# Nanobody contacts with a DUF6894 domain

A loop glutamate, ringed by binder side chains, distinguishes this site on a DUF6894 domain-containing protein from Rhizobiaceae. All structures and binding outcomes here are computed, with no measurements behind them.

Target sequence: MPQRYFFHIRKHNHLQLDPEGVELPSHTAALEEAVEAARELLAVKVRNGEVVNGDQFEITDEKGQIIHVLPFRSVLRLKD

Starting nanobody: QVQLVESGGGLVQAGDSLRLSCAASGLTSSRGKLGWFRQAPGREREFVASINWKYNSTYGTDSVKGRFAISRDNAKNTMYLQMNSLKPEDTAVYYCAATDFLLGGGEYDYWGQGTQVTVSS

Modelled complex:
């Protein structure tokens, strides 16, 4: 069943609230959108030569319960 | 280059309806969204409603819930705000805004010049 998910951005000790949310069909869809969004946001930073910091999504349901925490950097495919 | 042009504002009586239009051009992201904001004299600009391209997911603030409806016409790249049951407190300059990011933290990067809506009692 579709429900509304909120994609708050944790910036160190500051939480930038998502006031709108997005109606999505499942938790899996919400995570997939968050991964894609993190890639988009990081691509801009990389293109501009900016520091890729420790920002992350805190994904919540309509009641504010965290269903997933996704560090933006976790979407990068890096290997030692 | 993104350009946003609002139209449809005007002077109306309390209880009337208006439909605002936002003609958007230059938007290249299929994962973006459009929104309406408003600013009354002496007040901070406030979010009113939004719609995203990918899911047609809409959101409207509590103060306009049930009275305003946001929609879009895919063929014309135009967003609309249908405003019903207008009240004097809805008096403001209404701005169209856009972002390329579905999940960009509620920030909008592109702004129109605004259209005045005045609701007299």
């Amino acid at each position: 069943m579709p429900q509304r998910y909120f994609f708050h951005i944790r910036k160190h000790n500051h939480l930038q609230l998502d006031p709108e949310g997005v109606e999505l069909p499942s938790h899996t869809a919400a995570l997939e959108e968050a991964v894609e969004a993190a890639r988009e946001l990081l691509a801009v930073k990389v293109r501009n030569g900016e520091v890729v910091n420790g920002d992350q999504f805190e994904i919540t349901d309509e009641k504010g319960q965290i269903i997933h925490v996704l560090p933006f950097r976790s979407v990068l495919r890096l290997k030692d | 280059q993104v350009q946003l042009v609002e139209s449809g504002g005007g002077l109306v009586q309390a209880g009337d309806s208006l439909r605002l239009s936002c003609a958007a051009s230059g938007l290249t992201s299929s994962r973006g969204k459009l929104g309406w904001f408003r600013q009354a004299p002496g007040r901070e600009r406030e979010f009113v409603a939004s719609i995203n391209w990918k899911y047609n997911s809409t959101y409207g603030t509590d103060s306009v819930k049930g009275r305003f409806a946001i929609s879009r016409d895919n063929a014309k790249n135009t967003m609309y705000l249908q405003m019903n049951s207008l009240k004097p407190e809805d008096t403001a300059v209404y701005y169209c805004a856009a972002t390329d990011f579905l999940l960009g933290g509620g920030e909008y990067d592109y702004w129109g010049q605004g259209t005045q809506v005045t609701v007299s009692s």

Numbering is sequential along each chain. That glutamate, target Glu20, meets binder Lys33, Phe47, Ser50, Tyr59 and Tyr108. Nearby, a target helix presents acidic Glu33, Glu36 and Glu40 alongside nonpolar Ala37, Leu41 and Val44. Every change is made to the incumbent, the best binder so far, and carries forward only if its variant takes over.

## CDR2 and the Glu20 loop

The first variant combines Tyr55→Glu and Gly104→Asn. Tyr55 rests against target Leu24 and Glu33, hydrogen-bonding to the latter, while Gly104 grazes target Gln16. With these changes, predicted association deteriorates sharply. No reliable pose emerges, possibly because a carboxylate now faces target Glu33.

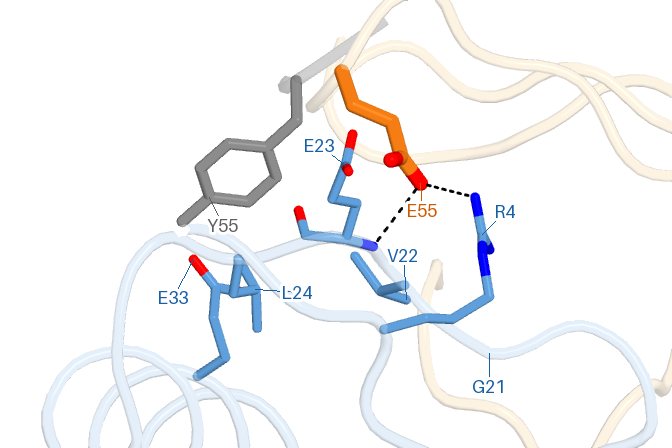
Tyr55→Glu near target Leu24 and Glu33, with the old side chain gray, the new one orange and target residues blue. Dashes in these pictures mark polar contacts in a single prediction; a bond that most other predictions lack is treated as absent in the text.

Next come Leu34→Met, Ser57→Gln and Glu107→Gln. Leu34 has no stable target contact, Ser57 hydrogen-bonds to the target Glu23 backbone, and Glu107 to target Gln16. After these changes, the binder is predicted to bind tighter and becomes the incumbent. Gln57 keeps the backbone bond and adds packing against Glu23, while Gln107 only brushes Gln16. Added packing or reduced negative charge may help on this acidic surface.

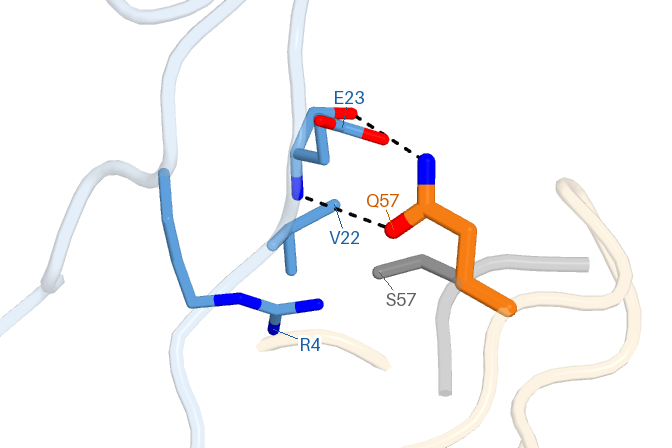
Ser57→Gln beside target Arg4, Val22 and Glu23.

Lys33→Val, Ser50→Asn and Tyr108→Leu replace the lysine salt-bridged to target Glu20 and the hydroxyls hydrogen-bonded to it. In modelled binding, this is a large step backward from the incumbent. The binder cannot be placed confidently, plausibly because the carboxylate loses its polar surroundings.

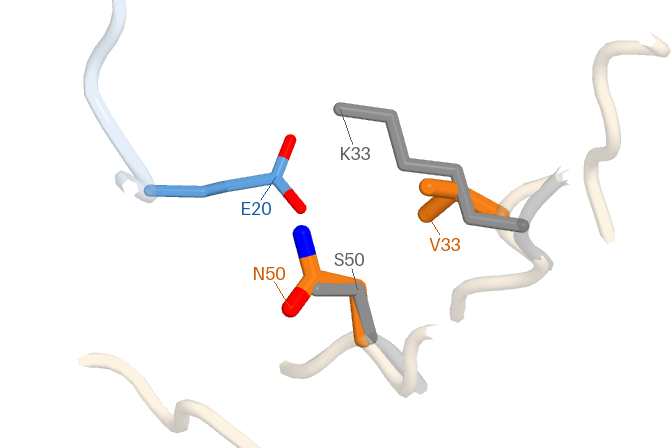
Ser50→Asn and Lys33→Val around target Glu20, with the variant laid onto the earlier pose.

Arg31→Tyr and Tyr108→Phe alter an arginine paired with target Glu33, Glu36 and Glu40 and a tyrosine bonded to target Glu20. With both in place, the binder is predicted to underperform the incumbent. Tyr31 makes no lasting contact and Phe108 merely skims Glu20, so either lost charge pairing or the missing hydroxyl could be responsible.

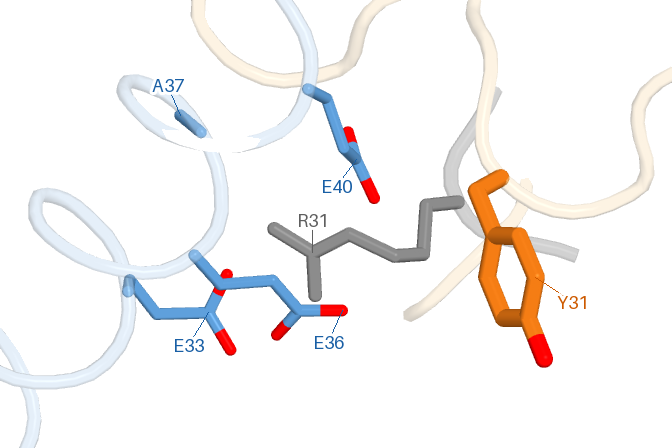
Arg31→Tyr near target Glu33, Glu36 and Glu40.

## The helix face and its periphery

Phe101→Gly and Leu102→Val shrink side chains that lie, respectively, against target Glu40, Leu41 and Val44 and against target Val22. With this pair, computed association weakens greatly. Val102 still reaches Val22, but Gly101 loses the helix and binder Leu103 loses target Phe57. Removing the ring probably leaves nonpolar surface uncovered.

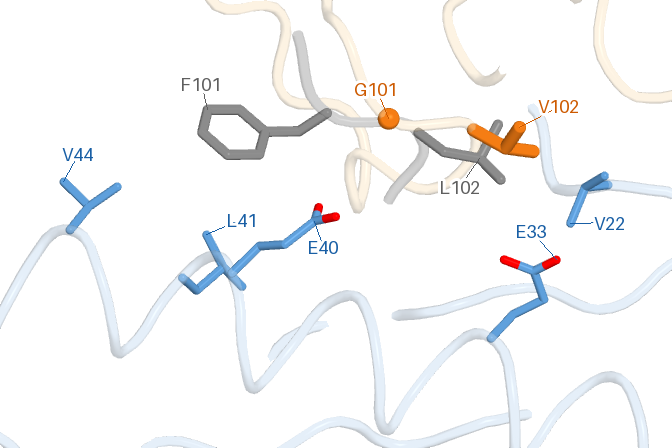
Phe101→Gly and Leu102→Val with target Val22, Glu40, Leu41 and Val44.

Trp53→Arg and Asp100→Glu affect residues without persistent target contacts. Afterward, the binder is expected to bind tighter, and both changes carry forward. Neither new residue engages the target steadily, so contacts do not explain the gain.

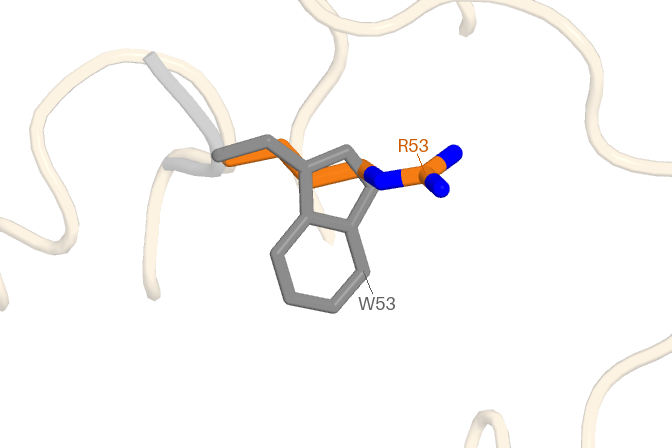
Trp53→Arg, with no target residue close enough to draw.

Tyr55→His accompanies Leu103→Phe. Tyr55 now covers target Val22, Leu24 and Glu33, while Leu103 nestles among target Phe7, Glu33, Ala37 and Phe57. In predicted binding, the pair is a major setback. His55 keeps the Glu33 hydrogen bond but packs only against Leu24, whereas Phe103 retains leucine's partners. Reduced coverage at 55 or crowding at 103 may be the cost.

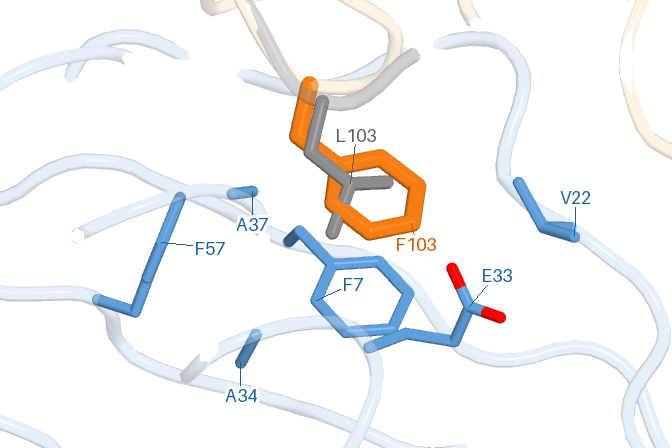
Leu103→Phe among target Phe7, Glu33, Ala37 and Phe57.

## The Glu20 loop and adjoining strand

In Lys33→Arg, Asn52→Asp and Arg53→Leu, the lysine pairs with target Glu20, the asparagine grazes target Val22, and the outgoing arginine has no steady partner. With these in place, the modelled binder appears to match the incumbent, which stays. Arg33 preserves the salt bridge and bonds to the target Gly21 backbone, while Asp52 and Leu53 make no stable contact. Either basic residue seems acceptable at binder position 33.

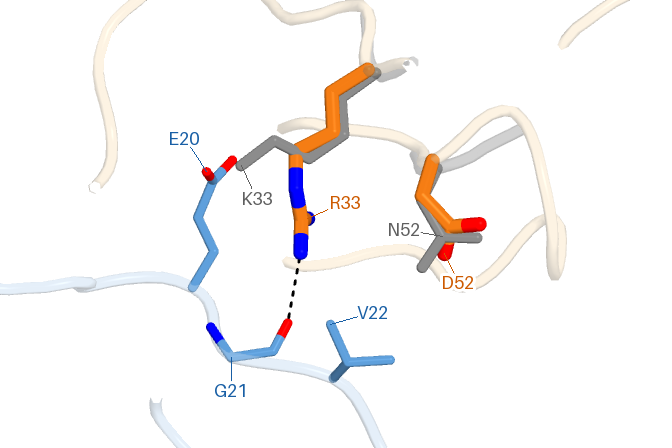
Lys33→Arg and Asn52→Asp beside target Glu20, Gly21 and Val22.

Gln57→Leu and Tyr108→Asn replace hydrogen-bond partners of the target Glu23 backbone and Glu20, respectively. With them, predicted association deteriorates severely. The pose shifts: Leu57 lies against target Pro2, Glu23, Leu24 and Pro25, Asn108 disengages, and binder Arg31 loses its bridge to target Glu33. The new packing apparently cannot replace the lost polar anchors.

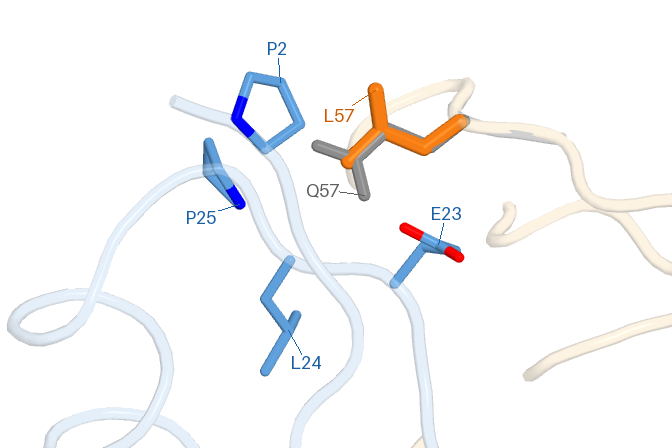
Gln57→Leu near target Pro2, Glu23, Leu24 and Pro25, with the old binder laid onto the new pose.

Gln57→Ser and Gln107→Leu exchange one glutamine bonded to and packed against target Glu23 and another that brushes target Gln16. After both, the binder is predicted to bind much more loosely. Ser57 bonds to target Arg4 and the Glu23 backbone, but its Glu23 packing disappears, as does binder Gly105's bond to Gln16. Leu107 remains marginal. Glutamine may suit position 57 better, although no variant isolates it.

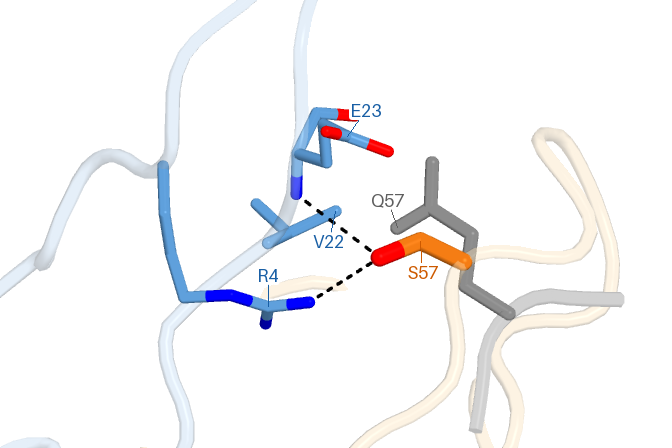
Gln57→Ser beside target Arg4, Val22 and Glu23.

## Around target Glu33 and Gln16

Tyr55→Asn, Tyr59→Leu and Leu103→Phe alter the residues packed around target Glu33, plus Tyr59, which contacts target Glu20 and bonds to the Pro19 backbone. In computed binding, this is a long step backward. Asn55 disengages, Leu59 loses the hydrogen bond, and Phe103 exchanges target Phe7 and Phe57 for Val22. The ring may fit this hollow poorly, but the lost tyrosines could matter as much.

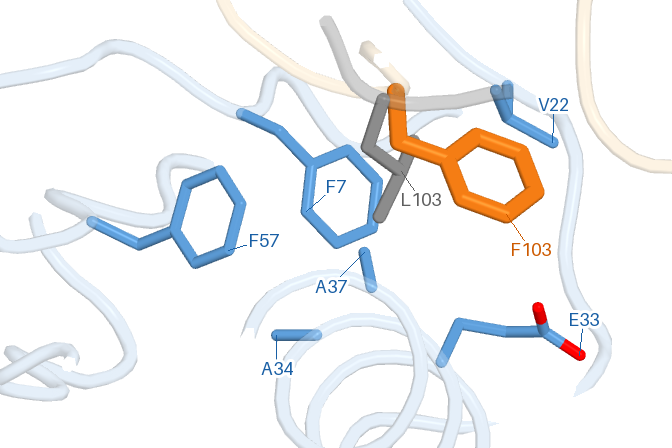
Leu103→Phe with target Phe7, Val22, Ala37 and Phe57.

Ser50→His, Lys54→Phe and Gly105→Lys involve, respectively, a hydrogen bond to target Glu20, a salt bridge to target Glu33 and a backbone bond to target Gln16. With these in place, the binder is predicted to fall far short of the incumbent. No dependable pose results, perhaps reflecting added bulk at formerly small positions or the removed charge at 54.

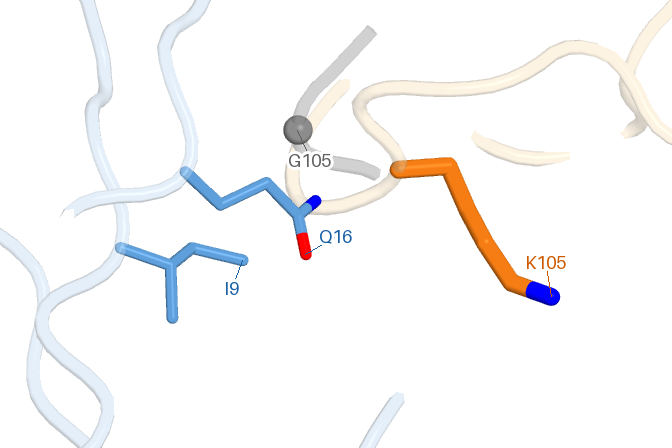
Gly105→Lys near target Ile9 and Gln16.

Lys33→Arg returns with Gly106→Pro. Lys33 pairs with target Glu20, and Gly106 lightly touches target Leu17, Pro19 and Glu20. With this pair, modelled association seems to hold, and the incumbent stays. Arg33 again keeps the bridge. Pro106 leans on target Gln16, perhaps offsetting the loss of binder Gly105's bond there.

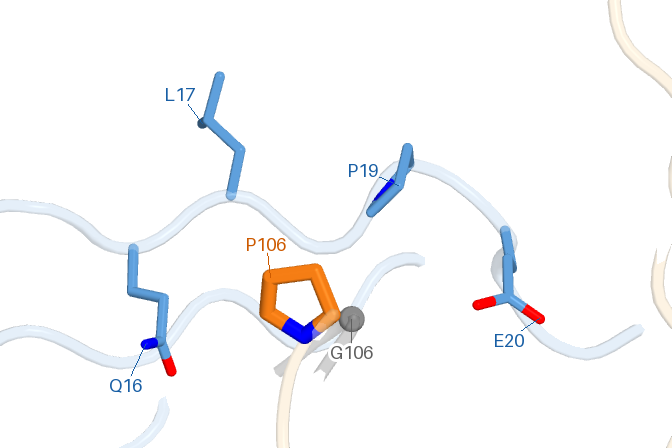
Gly106→Pro beside target Gln16, Leu17, Pro19 and Glu20.

Tyr55→Leu and Leu102→Val change residues that both contact target Val22, with Tyr55 also reaching target Leu24 and Glu33. Afterward, the binder is expected to bind far more loosely. Leu55 retains only Val22, Val102 loses steady contact, and binder Arg31 trades its bridge to target Glu33 for one to Glu36. The smaller side chains probably cannot span strand and helix.

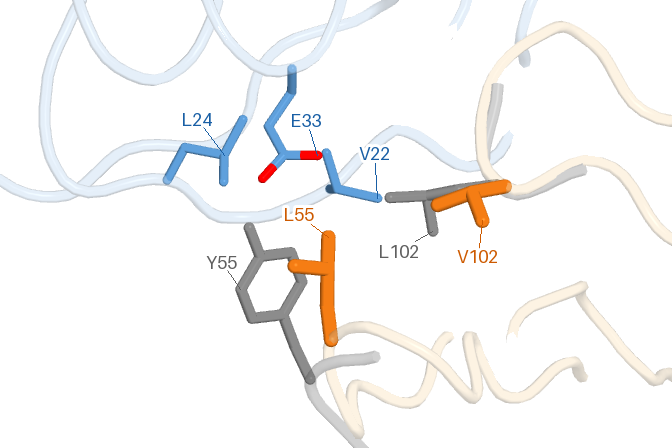
Tyr55→Leu and Leu102→Val with target Val22, Leu24 and Glu33.

Lys54→Arg and Gly104→Asn replace a lysine paired with target Glu33 and a glycine grazing target Ile9 and Gln16. In predicted binding, this improves on the incumbent, and both changes are kept. Arg54 preserves the salt bridge, while Asn104 adds only a faint contact with target Leu41, so contacts explain little. Asparagine's acceptance here suggests that Tyr55→Glu drove the first variant's decline.

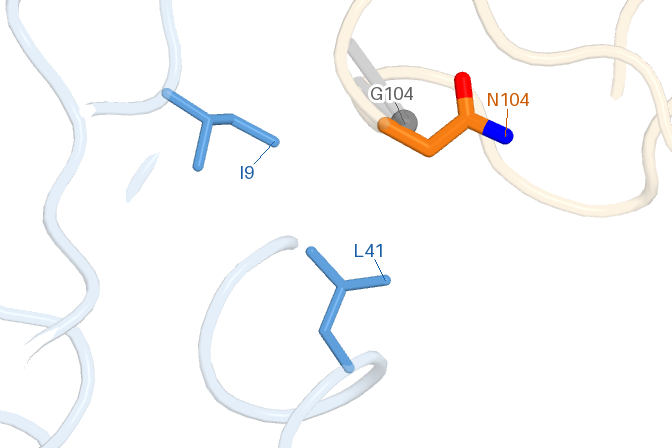
Gly104→Asn near target Ile9 and Leu41.

Lys33→Tyr and Tyr55→Phe remove the charge paired with target Glu20 and the hydroxyl bonded to target Glu33. With both in place, the binder is predicted to trail the incumbent by a wide margin. Tyr33 rests on Glu20 and bonds to the target Gly21 backbone, and Phe55 keeps its packing. The salt bridge and Glu33 hydrogen bond are gone, however, suggesting that at least one matters greatly.

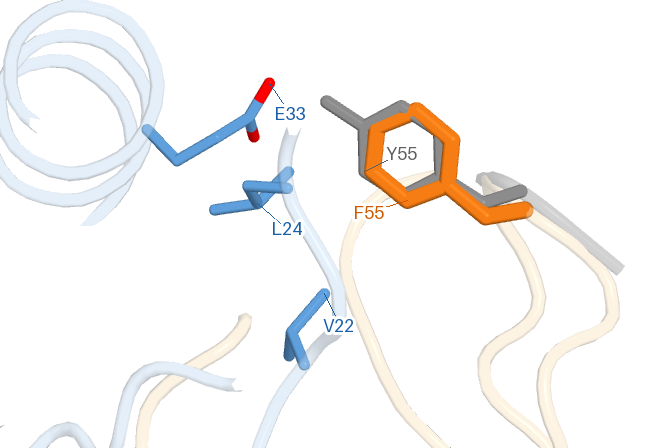
Tyr55→Phe against target Val22, Leu24 and Glu33.

## The whole interface

The best design carries Leu34→Met, Trp53→Arg, Lys54→Arg, Ser57→Gln, Asp100→Glu, Gly104→Asn and Glu107→Gln. It has a confidently modelled interface and is predicted to bind far better than the start.

Final sequence: QVQLVESGGGLVQAGDSLRLSCAASGLTSSRGKMGWFRQAPGREREFVASINRRYNQTYGTDSVKGRFAISRDNAKNTMYLQMNSLKPEDTAVYYCAATEFLLNGGQYDYWGQGTQVTVSS

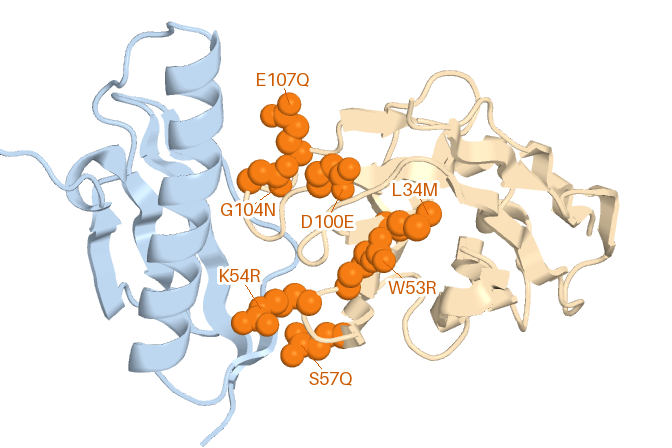
The final complex, with the target pale blue, the binder pale orange and side chains that differ from the start as orange spheres.

The predictions favor a binder that meets the target's glutamates with positive charges and hydroxyls. For target Glu20, that means lysine or arginine at binder position 33, supported by Ser50 and Tyr108. For the acidic helix, it means binder Arg31, a basic residue at 54, and Tyr55, which offers both a ring and a hydrogen bond. Binder Gln57 suits the strand edge, while Phe101, Leu102 and Leu103 cover the nonpolar surface.

The predictions disfavor variants that replace Tyr55, strip Glu20 of polar partners, shrink the CDR3 hydrophobic residues, or enlarge binder positions 50, 103 or 105. Because the changes come in groups, these individual preferences remain inferences. The predicted gains preserve the central contacts and adjust the residues around them.